Fitting a minibinder to an AFG1/ZapE family ATPase

The binder covers a helical face of its target, an AFG1/ZapE family ATPase from Fastidiosibacteraceae, where methionines, leucines and isoleucines lie beside polar and charged side chains. Every structure and outcome here comes from computation, not experiment.

The target sequence, possibly one domain of the protein, is: MQVSKILENIRSNSESKATELCEKHNIEFRFKCQKCVEEHKAHELHEAKLEKRIKDSGLAKRQLQANFENFNSSQAPEQYEACKNFADNWEQVFTHGQSMLMIGGVGAGKTHLASSIANQVMAKHYAHVKYTTFMMLTFAMRDAQNLNQSLIGAMNQFTRSELLVIDEIGVKGSTEYEFNLLNGILDARYSELLPTILITNANWNQLVSMIGYRAISRFTEAGKSLKFDNEDYRKILAGGAA

The starting 74-residue minibinder is: MTAEEFIEEIKEALRKNDFSRYYEMYEKLEDFSEEELEEIFEEVEELINKGGLSDYGVLFLVAIYLAVSAFLRR

The predicted pose of the binder on its target:
């Protein structure tokens, strides 16, 4: 009786579900294509890992929508190409600790391109990305004691990410003490060959005044400087070289 | 200068809430041995963990911590 009942249940399921063909994998199945099940599980793991990177990145919703396809590259063609190459060659960039400096006026597309890089390297490489404004970085350090957080732990989110993007450097109200912190972070990352993207509306002379020639020299040695339209960095460099 | 003198300079900056000499102190880190840098690093960690730092004292100590860490990795 128990064996016949088991067999009856098996037959009933078999008769109610004819064999089907998985068109994707060309596999006959009765309940589920095993390869489809395995692919669904792999996709869920991929999505969970990517979601974690995005959550930890500090990128806002508007920034997460940025990509190279929705940037008007005719506005800044050389800068677009340099940023695209940085993202497309991420493994070489990461291995060599290549960095990038974006200088220029407000609204020139710097944050969009940096966000496009971040989004691409998270999606393709699961890179640990951290995006912050300079002001928010300094607040995170100062507030750690008030929030019962480890100061070293708060600092590590900026010094250990595989890509760090620091936006809005030189915003009004920054002090030499805050720039000393920035120099410490840049030095630590340089020593560990960790890529950093710096974004500022300041011109070259203002940037040198804020963070010093030595920090810029090390940074330029490890990376590339891009000038956006409001302050033509290429024009400034050509004049200095002349 | 000795590691002990450098550590005292850190403590003096914190007492005075005056961090204007950060860059000069950073330059001196080149002159310390690995063992001296380890001594400075341990003291800086203790100062960080002790807490009670002013806003600018936090920034200063984190910057020093990062600088010493970078020199130790050389």
């Amino acid at each position: 009786m128990q064996v016949s009942k088991i067999l009856e249940n098996i037959r009933s399921n078999s008769e109610s579900k004819a064999t089907e063909l998985c068109e994707k994998h060309n596999i006959e199945f009765r309940f589920k294509c095993q390869k489809c099940v395995e692919e669904h599980k792999a996709h869920e793991l991929h999505e969970a890992k990517l979601e974690k990177r995005i959550k930890d990145s500090g990128l806002a919703k508007r920034q997460l929508q940025a990509n190279f396809e929705n940037f008007n590259s005719s506005q800044a063609p050389e800068q677009y190409e340099a940023c695209k190459n940085f993202a497309d060659n991420w493994e070489q960039v990461f291995t060599h600790g290549q960095s990038m400096l974006m200088i220029g006026g407000v609204g020139a597309g710097k944050t969009h391109l940096a966000s496009s890089i971040a989004n691409q390297v998270m999606a393709k490489h699961y890179a640990h990305v951290k995006y912050t404004t300079f002001m928010m970085l300094t607040f995170a350090m100062r507030d750690a004691q008030n929030l019962n957080q480890s100061l070293i732990g708060a600092m590590n989110q900026f010094t250990r990410s595989e890509l760090l993007v620091i936006d809005e450097i030189g915003v009004k109200g920054s002090t030499e003490y805050e720039f000393n912190l920035l120099n410490g972070i840049l030095d630590a990352r340089y020593s560990e060959l960790l890529p950093t993207i710096l974004i500022t509306n300041a011109n070259w002379n203002q940037l040198v005044s804020m963070i010093g020639y030595r920090a810029i020299s090390r940074f330029t040695e490890a990376g590339k400087s891009l000038k956006f339209d409001n302050e033509d960095y290429r024009k400034i460099l050509a004049g200095g070289a002349a | 200068m000795t590691a002990e003198e450098f550590i005292e300079e850190i403590k003096e900056a914190l007492r005075k809430n005056d961090f204007s000499r950060y860059y000069e102190m950073y330059e001196k880190l080149e002159d310390f041995s690995e063992e001296e840098l380890e001594e400075i690093f341990e003291e800086v960690e203790e100062l960080i963990n002790k807490g009670g730092l002013s806003d600018y004292g936090v920034l200063f100590l984190v910057a020093i911590y990062l600088a010493v860490s970078a020199f130790l990795r050389r």

The binder's fourth helix runs across the target's nonpolar M141, L151, I152, M155, L181 and I185, with R142 near one end and E192 near the other. Its second helix meets the target's N180 and D187. Below, residues numbered up to 74 are the binder's and those above 100 are the target's. Each mutant is built on and compared with the current lead, initially the starting design.

Where does A63->H belong: stronger binder, weaker binder or no change? Much weaker, by prediction. A63, on the fourth helix, just grazes the target's N180, L181 and G184, and with histidine there the complex cannot be modelled reliably. The gap between the helices probably has no room for a ring.

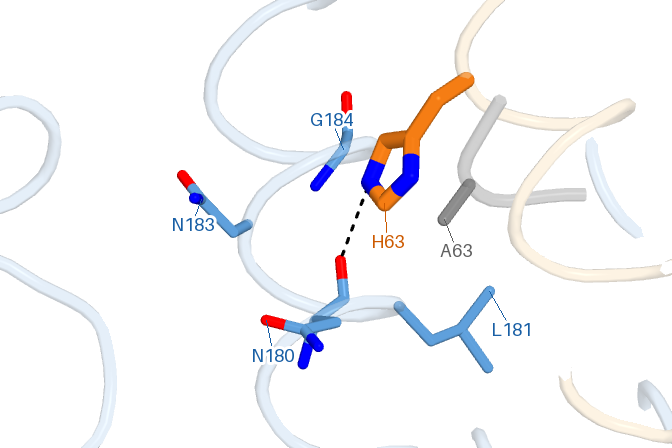
A63->H beside the target's N180, L181 and G184, with the old side chain gray, the new one orange and target residues blue. Throughout, dashed lines are the polar contacts of just the one model drawn; only those that persist from model to model count as bonds in the text.

Does E27->K/L53->V/V58->A/A63->D cost anything in binding? Yes, the predicted loss is large, and no dependable placement emerges. In the current lead, E27 has no lasting contact, the backbone of loop residue L53 hydrogen bonds to the target's Q145, and V58 rests against M141, Q145 and L151. Trimming V58 or burying a charge at position 63 could each hurt, but the swaps cannot be separated.

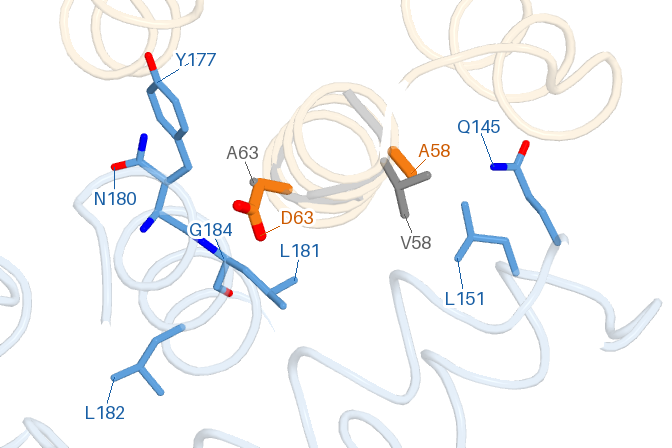
V58->A and A63->D, laid onto the earlier design's pose, near the target's Q145, L151, N180 and L181.

True or false: E46->K/V62->A makes a weaker binder? False, it is predicted to be stronger. Position 46, on the third helix, stays off the target either way. V62 touches the target's L151, M155 and L181, while alanine keeps only M155. A smaller side chain may let the fourth helix settle better, though the surface charge change could also contribute. Both swaps are carried forward.

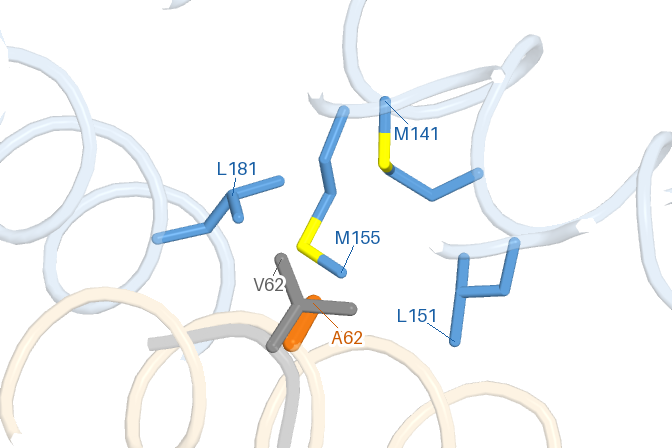
V62->A among the target's M141, L151, M155 and L181.

Does G52->K/Y56->Q/A70->L/R73->V improve binding? No, computed binding is far worse. The backbone of K52 gains a hydrogen bond to the target's Q145, Q56 still meets Y177, L70 presses on D187, and the unchanged Y23 gains a hydrogen bond to N180. However, R73's salt bridge to E192 disappears, and valine only brushes S191. That lost charge pair and the extra bulk at position 70 are plausible causes, neither isolated here.

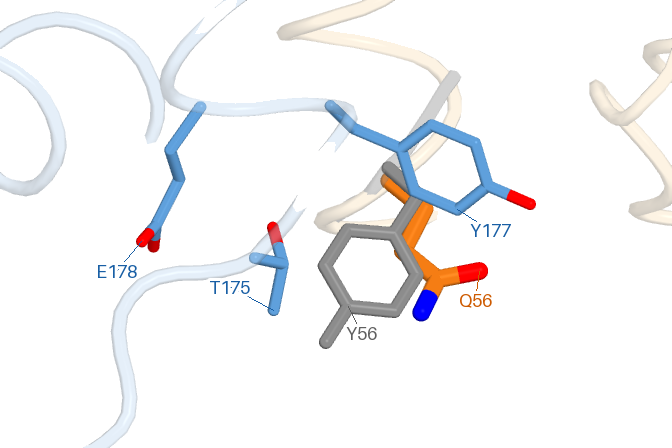
Y56->Q near the target's T175, Y177 and E178.

Should Y56->D be considered a downgrade? No, it is modelled as a lateral move and is not kept. Aspartate, early in the fourth helix, lies against the target's Y177 as tyrosine does, although L53 stops leaning on Q145. This position apparently does not need an aromatic ring.

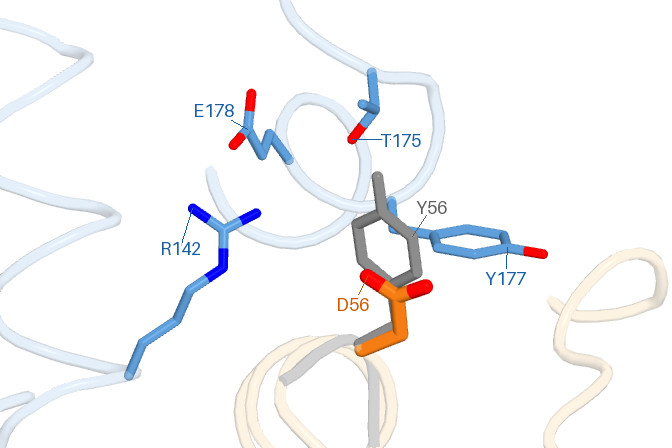
Y56->D near the target's R142, Y177 and E178.

Which binds more strongly, E45->K/G52->S/A62->T/A63->E or the current lead? The current lead, by a wide predicted margin. There, E45 and G52 only skim the target's I152 and Q145, while A62 sits against M155 and A63 against N180. The mutant has no trustworthy modelled arrangement. Enlarging both alanines may crowd the center of the interface, and every mutant so far with a larger residue at 63 has fared badly.

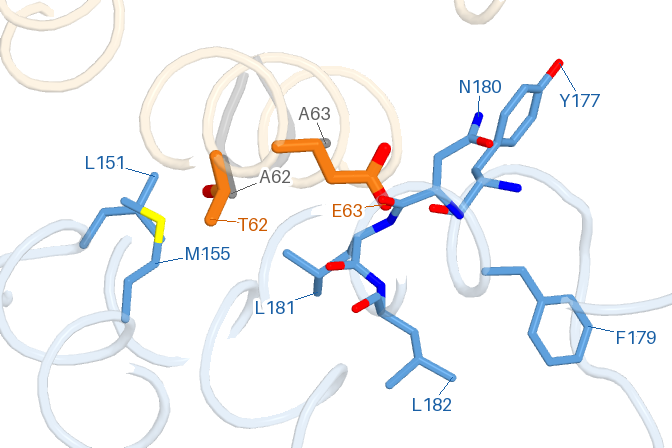
A63->E and A62->T, laid onto the earlier design's pose, near the target's M155, N180 and L181.

Is Y22->F/R73->Q stronger, weaker or unchanged? Weaker, in the prediction. On the second helix, phenylalanine preserves Y22's contact with the target's N180. At the end of the fourth helix, neutral glutamine gives up the salt bridge and hardly reaches S191 and E192. That is the visible loss, but either swap could be responsible.

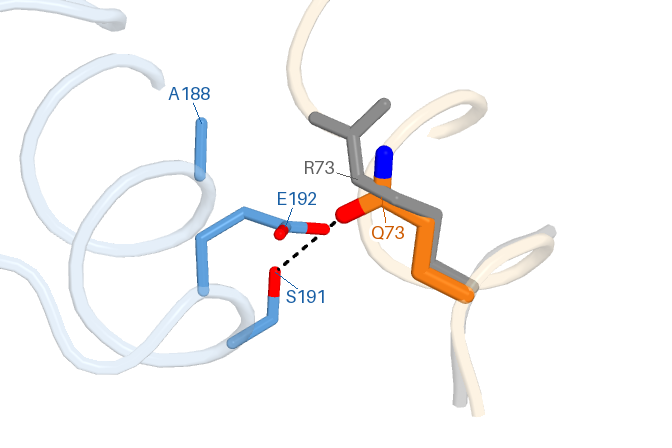
R73->Q near the target's A188, S191 and E192.

Is any binding lost with L59->A/Y65->W? Yes, a great deal is predicted to go, along with any reliable placement. In the current lead, L59 lies against the target's Y177 and E178, and Y65 covers I152 and M155. Alanine may leave a hollow, and tryptophan may be too broad for its spot. The pair does not show which matters more.

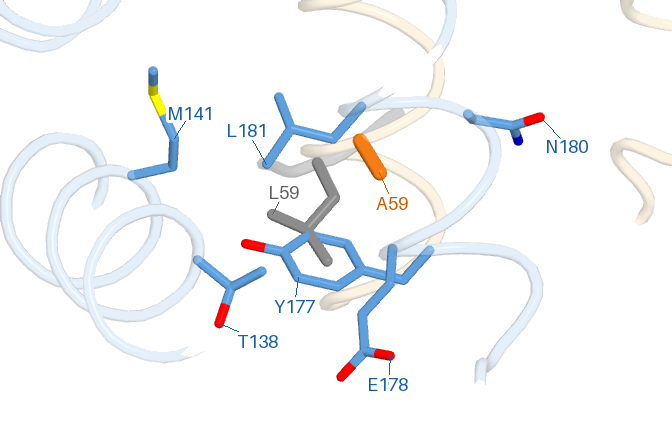
L59->A near the target's M141, Y177, E178 and L181.

Is it true that I48->V/R73->K weakens the binder? No, predicted binding hardly shifts, and the current lead stays. Valine on the third helix still reaches the target's L151 and I152, and lysine retains the salt bridge to E192. Each swap preserves the chemistry of its position, which suggests that a positive charge at 73 matters more than arginine itself.

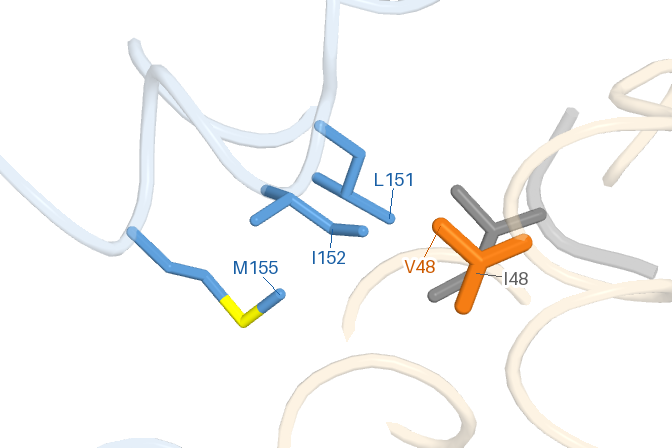
I48->V beside the target's L151, I152 and M155.

Does Y22->F alone make the binder bind better? No, it is predicted to bind worse. Both rings lie against the target's N180, so the contacts do not explain the drop, though the hydroxyl may suit these polar surroundings. The earlier Y22->F/R73->Q result therefore cannot be blamed simply on the missing salt bridge.

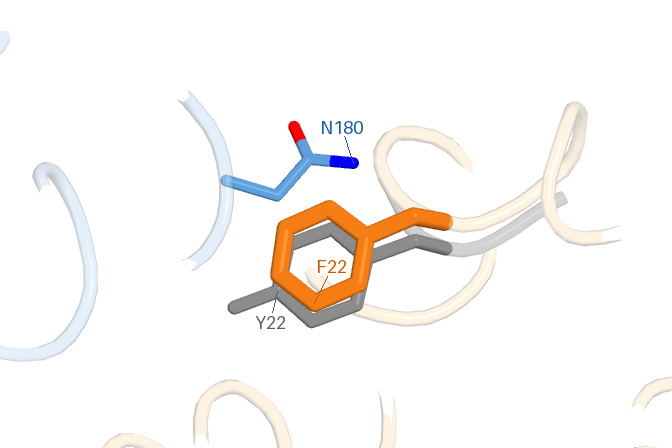
Y22->F beside the target's N180.

Does L29->M count as a step down? No, the two are computed to be about level, and the swap is left behind. Neither side chain at this second-helix position makes a lasting contact with the target, and one nonpolar residue for another probably changes little in the fold.

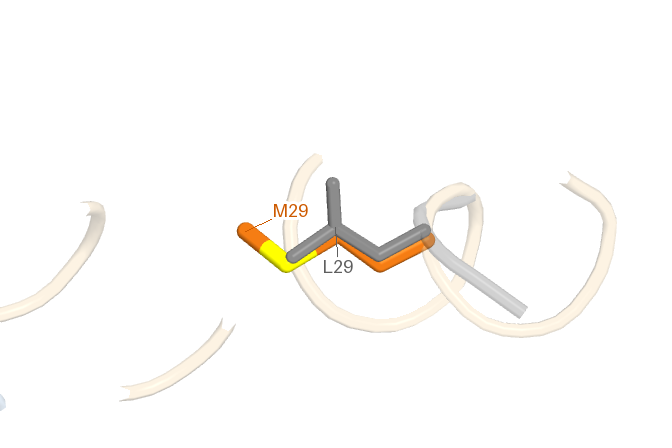
L29->M, with no target residue close enough to be drawn.

How does A67->T rank against the current lead? The mutant appears stronger in the prediction. A67, on the fourth helix, has no stable contact, whereas threonine rests against the target's D187 and hydrogen bonds to it. A short hydroxyl side chain is a natural partner for a carboxylate, which likely explains the gain. L59 also trades Y177 for T138 and L181, and L66 reaches A188. This mutant becomes the current lead.

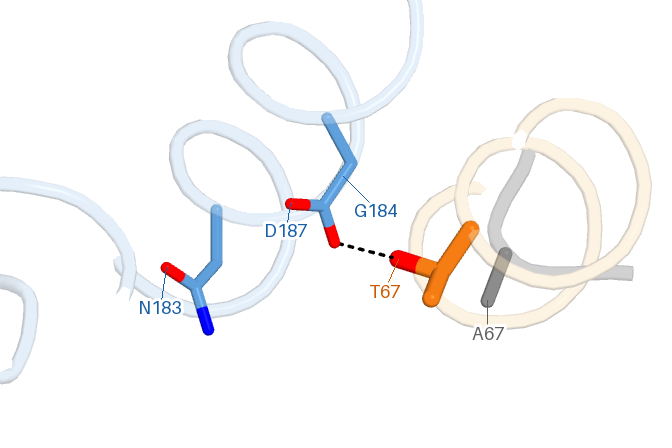
A67->T beside the target's N183, G184 and D187.

Which bin fits Y56->D/V68->I: stronger, weaker or no change? Weaker, as modelled. D56 keeps the contact with the target's Y177, and position 68 stays off the target. Elsewhere, Y26 stops resting on D187 and L59 leaves T138 and M141 for Y177, while I48 gains I152 and the backbone of A70 bonds to S191. Since Y56->D was neutral on an earlier lead, suspicion falls on I68 nudging the binder's helices, but that is an inference.

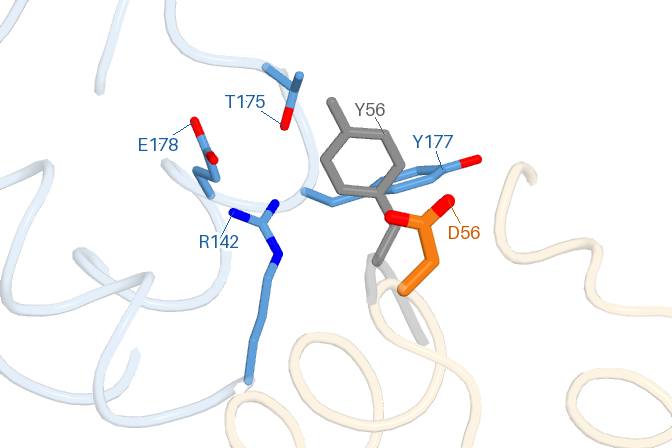
Y56->D with the target's R142, T175, Y177 and E178.

Does Y22->H come at a cost? Yes, a heavy one in predicted binding. Histidine leaves the target's N180 for E176 and Y177. Y26 shifts from lying against D187 to N180, and L59 again moves from T138 and M141 to Y177. The full tyrosine, ring and hydroxyl together, seems to seat the second helix better than either substitute.

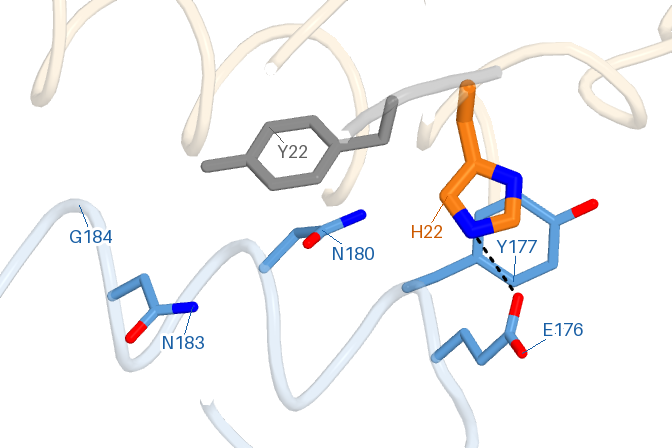
Y22->H near the target's E176, Y177 and N180.

True or false: Y23->H/E45->R/D55->E/F71->A weakens binding? True, according to the prediction. Position 23 exchanges a hydrogen bond to the backbone of the target's M210 for one to E176, and E55 adds a salt bridge to R142. Position 45 still only grazes I152, while A71 loses phenylalanine's faint touch on R218. L59 gains Y177 but lets go of T138, M141 and L181. No single swap can be blamed, but a new salt bridge evidently does not guarantee a gain.

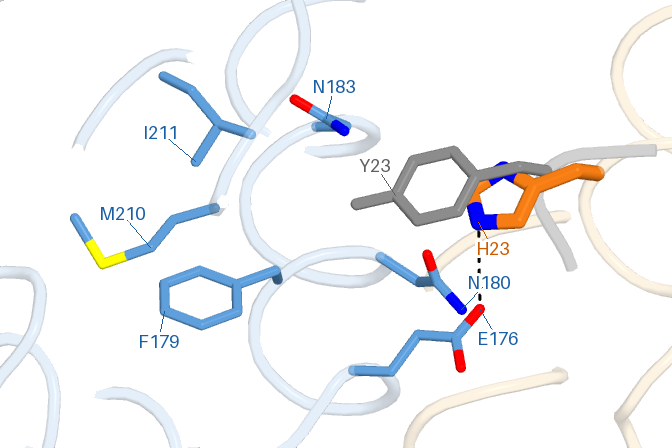
Y23->H near the target's E176, N180 and M210.

Is binding any better with A70->V? No, it is predicted to fall. Valine, late in the fourth helix, adds the target's A188 to alanine's contact with D187. Yet Y26 no longer rests on D187, L66 loses A188, and L59 trades L181 for Y177. The added bulk may prop the helices away from the target, in keeping with the poor mutant that carried leucine here.

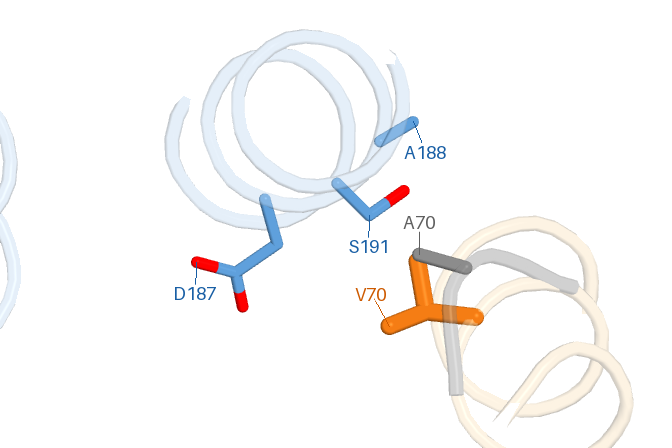
A70->V beside the target's D187, A188 and S191.

Would Y65->V be a downgrade? Yes, a severe one by prediction, with no convincing model of the complex. Tyrosine spreads over the target's I152 and M155, and valine is probably too short to cover them. Its branched shape is also less comfortable in a helix.

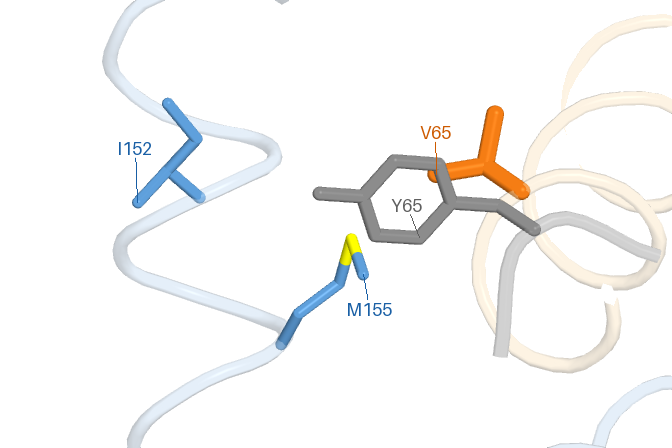
Y65->V beside the target's I152 and M155.

Which comes out ahead, Y23->Q/F32->M/E42->D/Y56->D or the current lead? The mutant is predicted to bind more strongly, and all its swaps are kept. Q23 hydrogen bonds to the target's N180 in place of tyrosine's bond to the M210 backbone. Positions 32 and 42 stay off the target, and D56 still meets Y177. The pairing of two amides is an appealing explanation, but no mutant isolates it. L59 moves from T138, M141 and L181 to Y177, much as in several poorer mutants, so that shift alone says little.

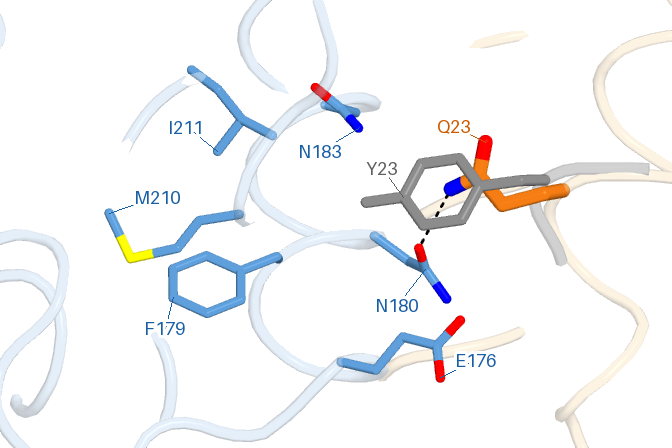
Y23->Q near the target's E176, N180 and M210.

The best design overall carries Y23->Q/F32->M/E42->D/E46->K/Y56->D/V62->A/A67->T. It is predicted to bind far better than the starting design, with a confidently modelled interface.

Its sequence is: MTAEEFIEEIKEALRKNDFSRYQEMYEKLEDMSEEELEEIFDEVEKLINKGGLSDDGVLFLAAIYLTVSAFLRR

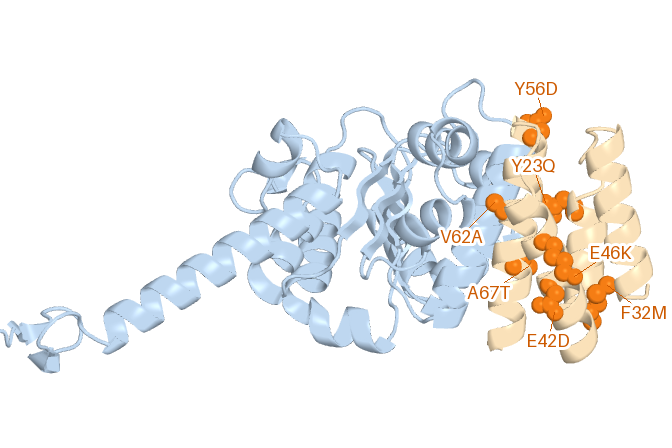
The whole final complex, with the target pale blue, the binder pale orange and side chains that differ from the start as orange spheres.

What does this target want from a binder? The predictions favor a fourth helix that covers the nonpolar patch with V58, L59, Y65 and L66, helped by I48 from the third helix. Between these they favor small side chains, with alanine at 63 and 70, and also at 62, although that swap was only tried with a partner.

Around the patch, they favor matched polar groups. T67 and Y26 hydrogen bond to the target's D187, while Y22 and Q23 meet N180. Arginine or lysine at 73 pairs with E192, and in the final model E30 pairs with R214 and the loop backbone at 52 and 53 bonds to Q145. Position 56 accepts tyrosine or aspartate beside Y177.

The predictions argue against adding bulk at 63 or 70, replacing Y22 with phenylalanine or histidine, and shortening Y65 to valine. Shrinking V58 or L59 and removing the charge at 73 also look risky, though those swaps appear only in combinations.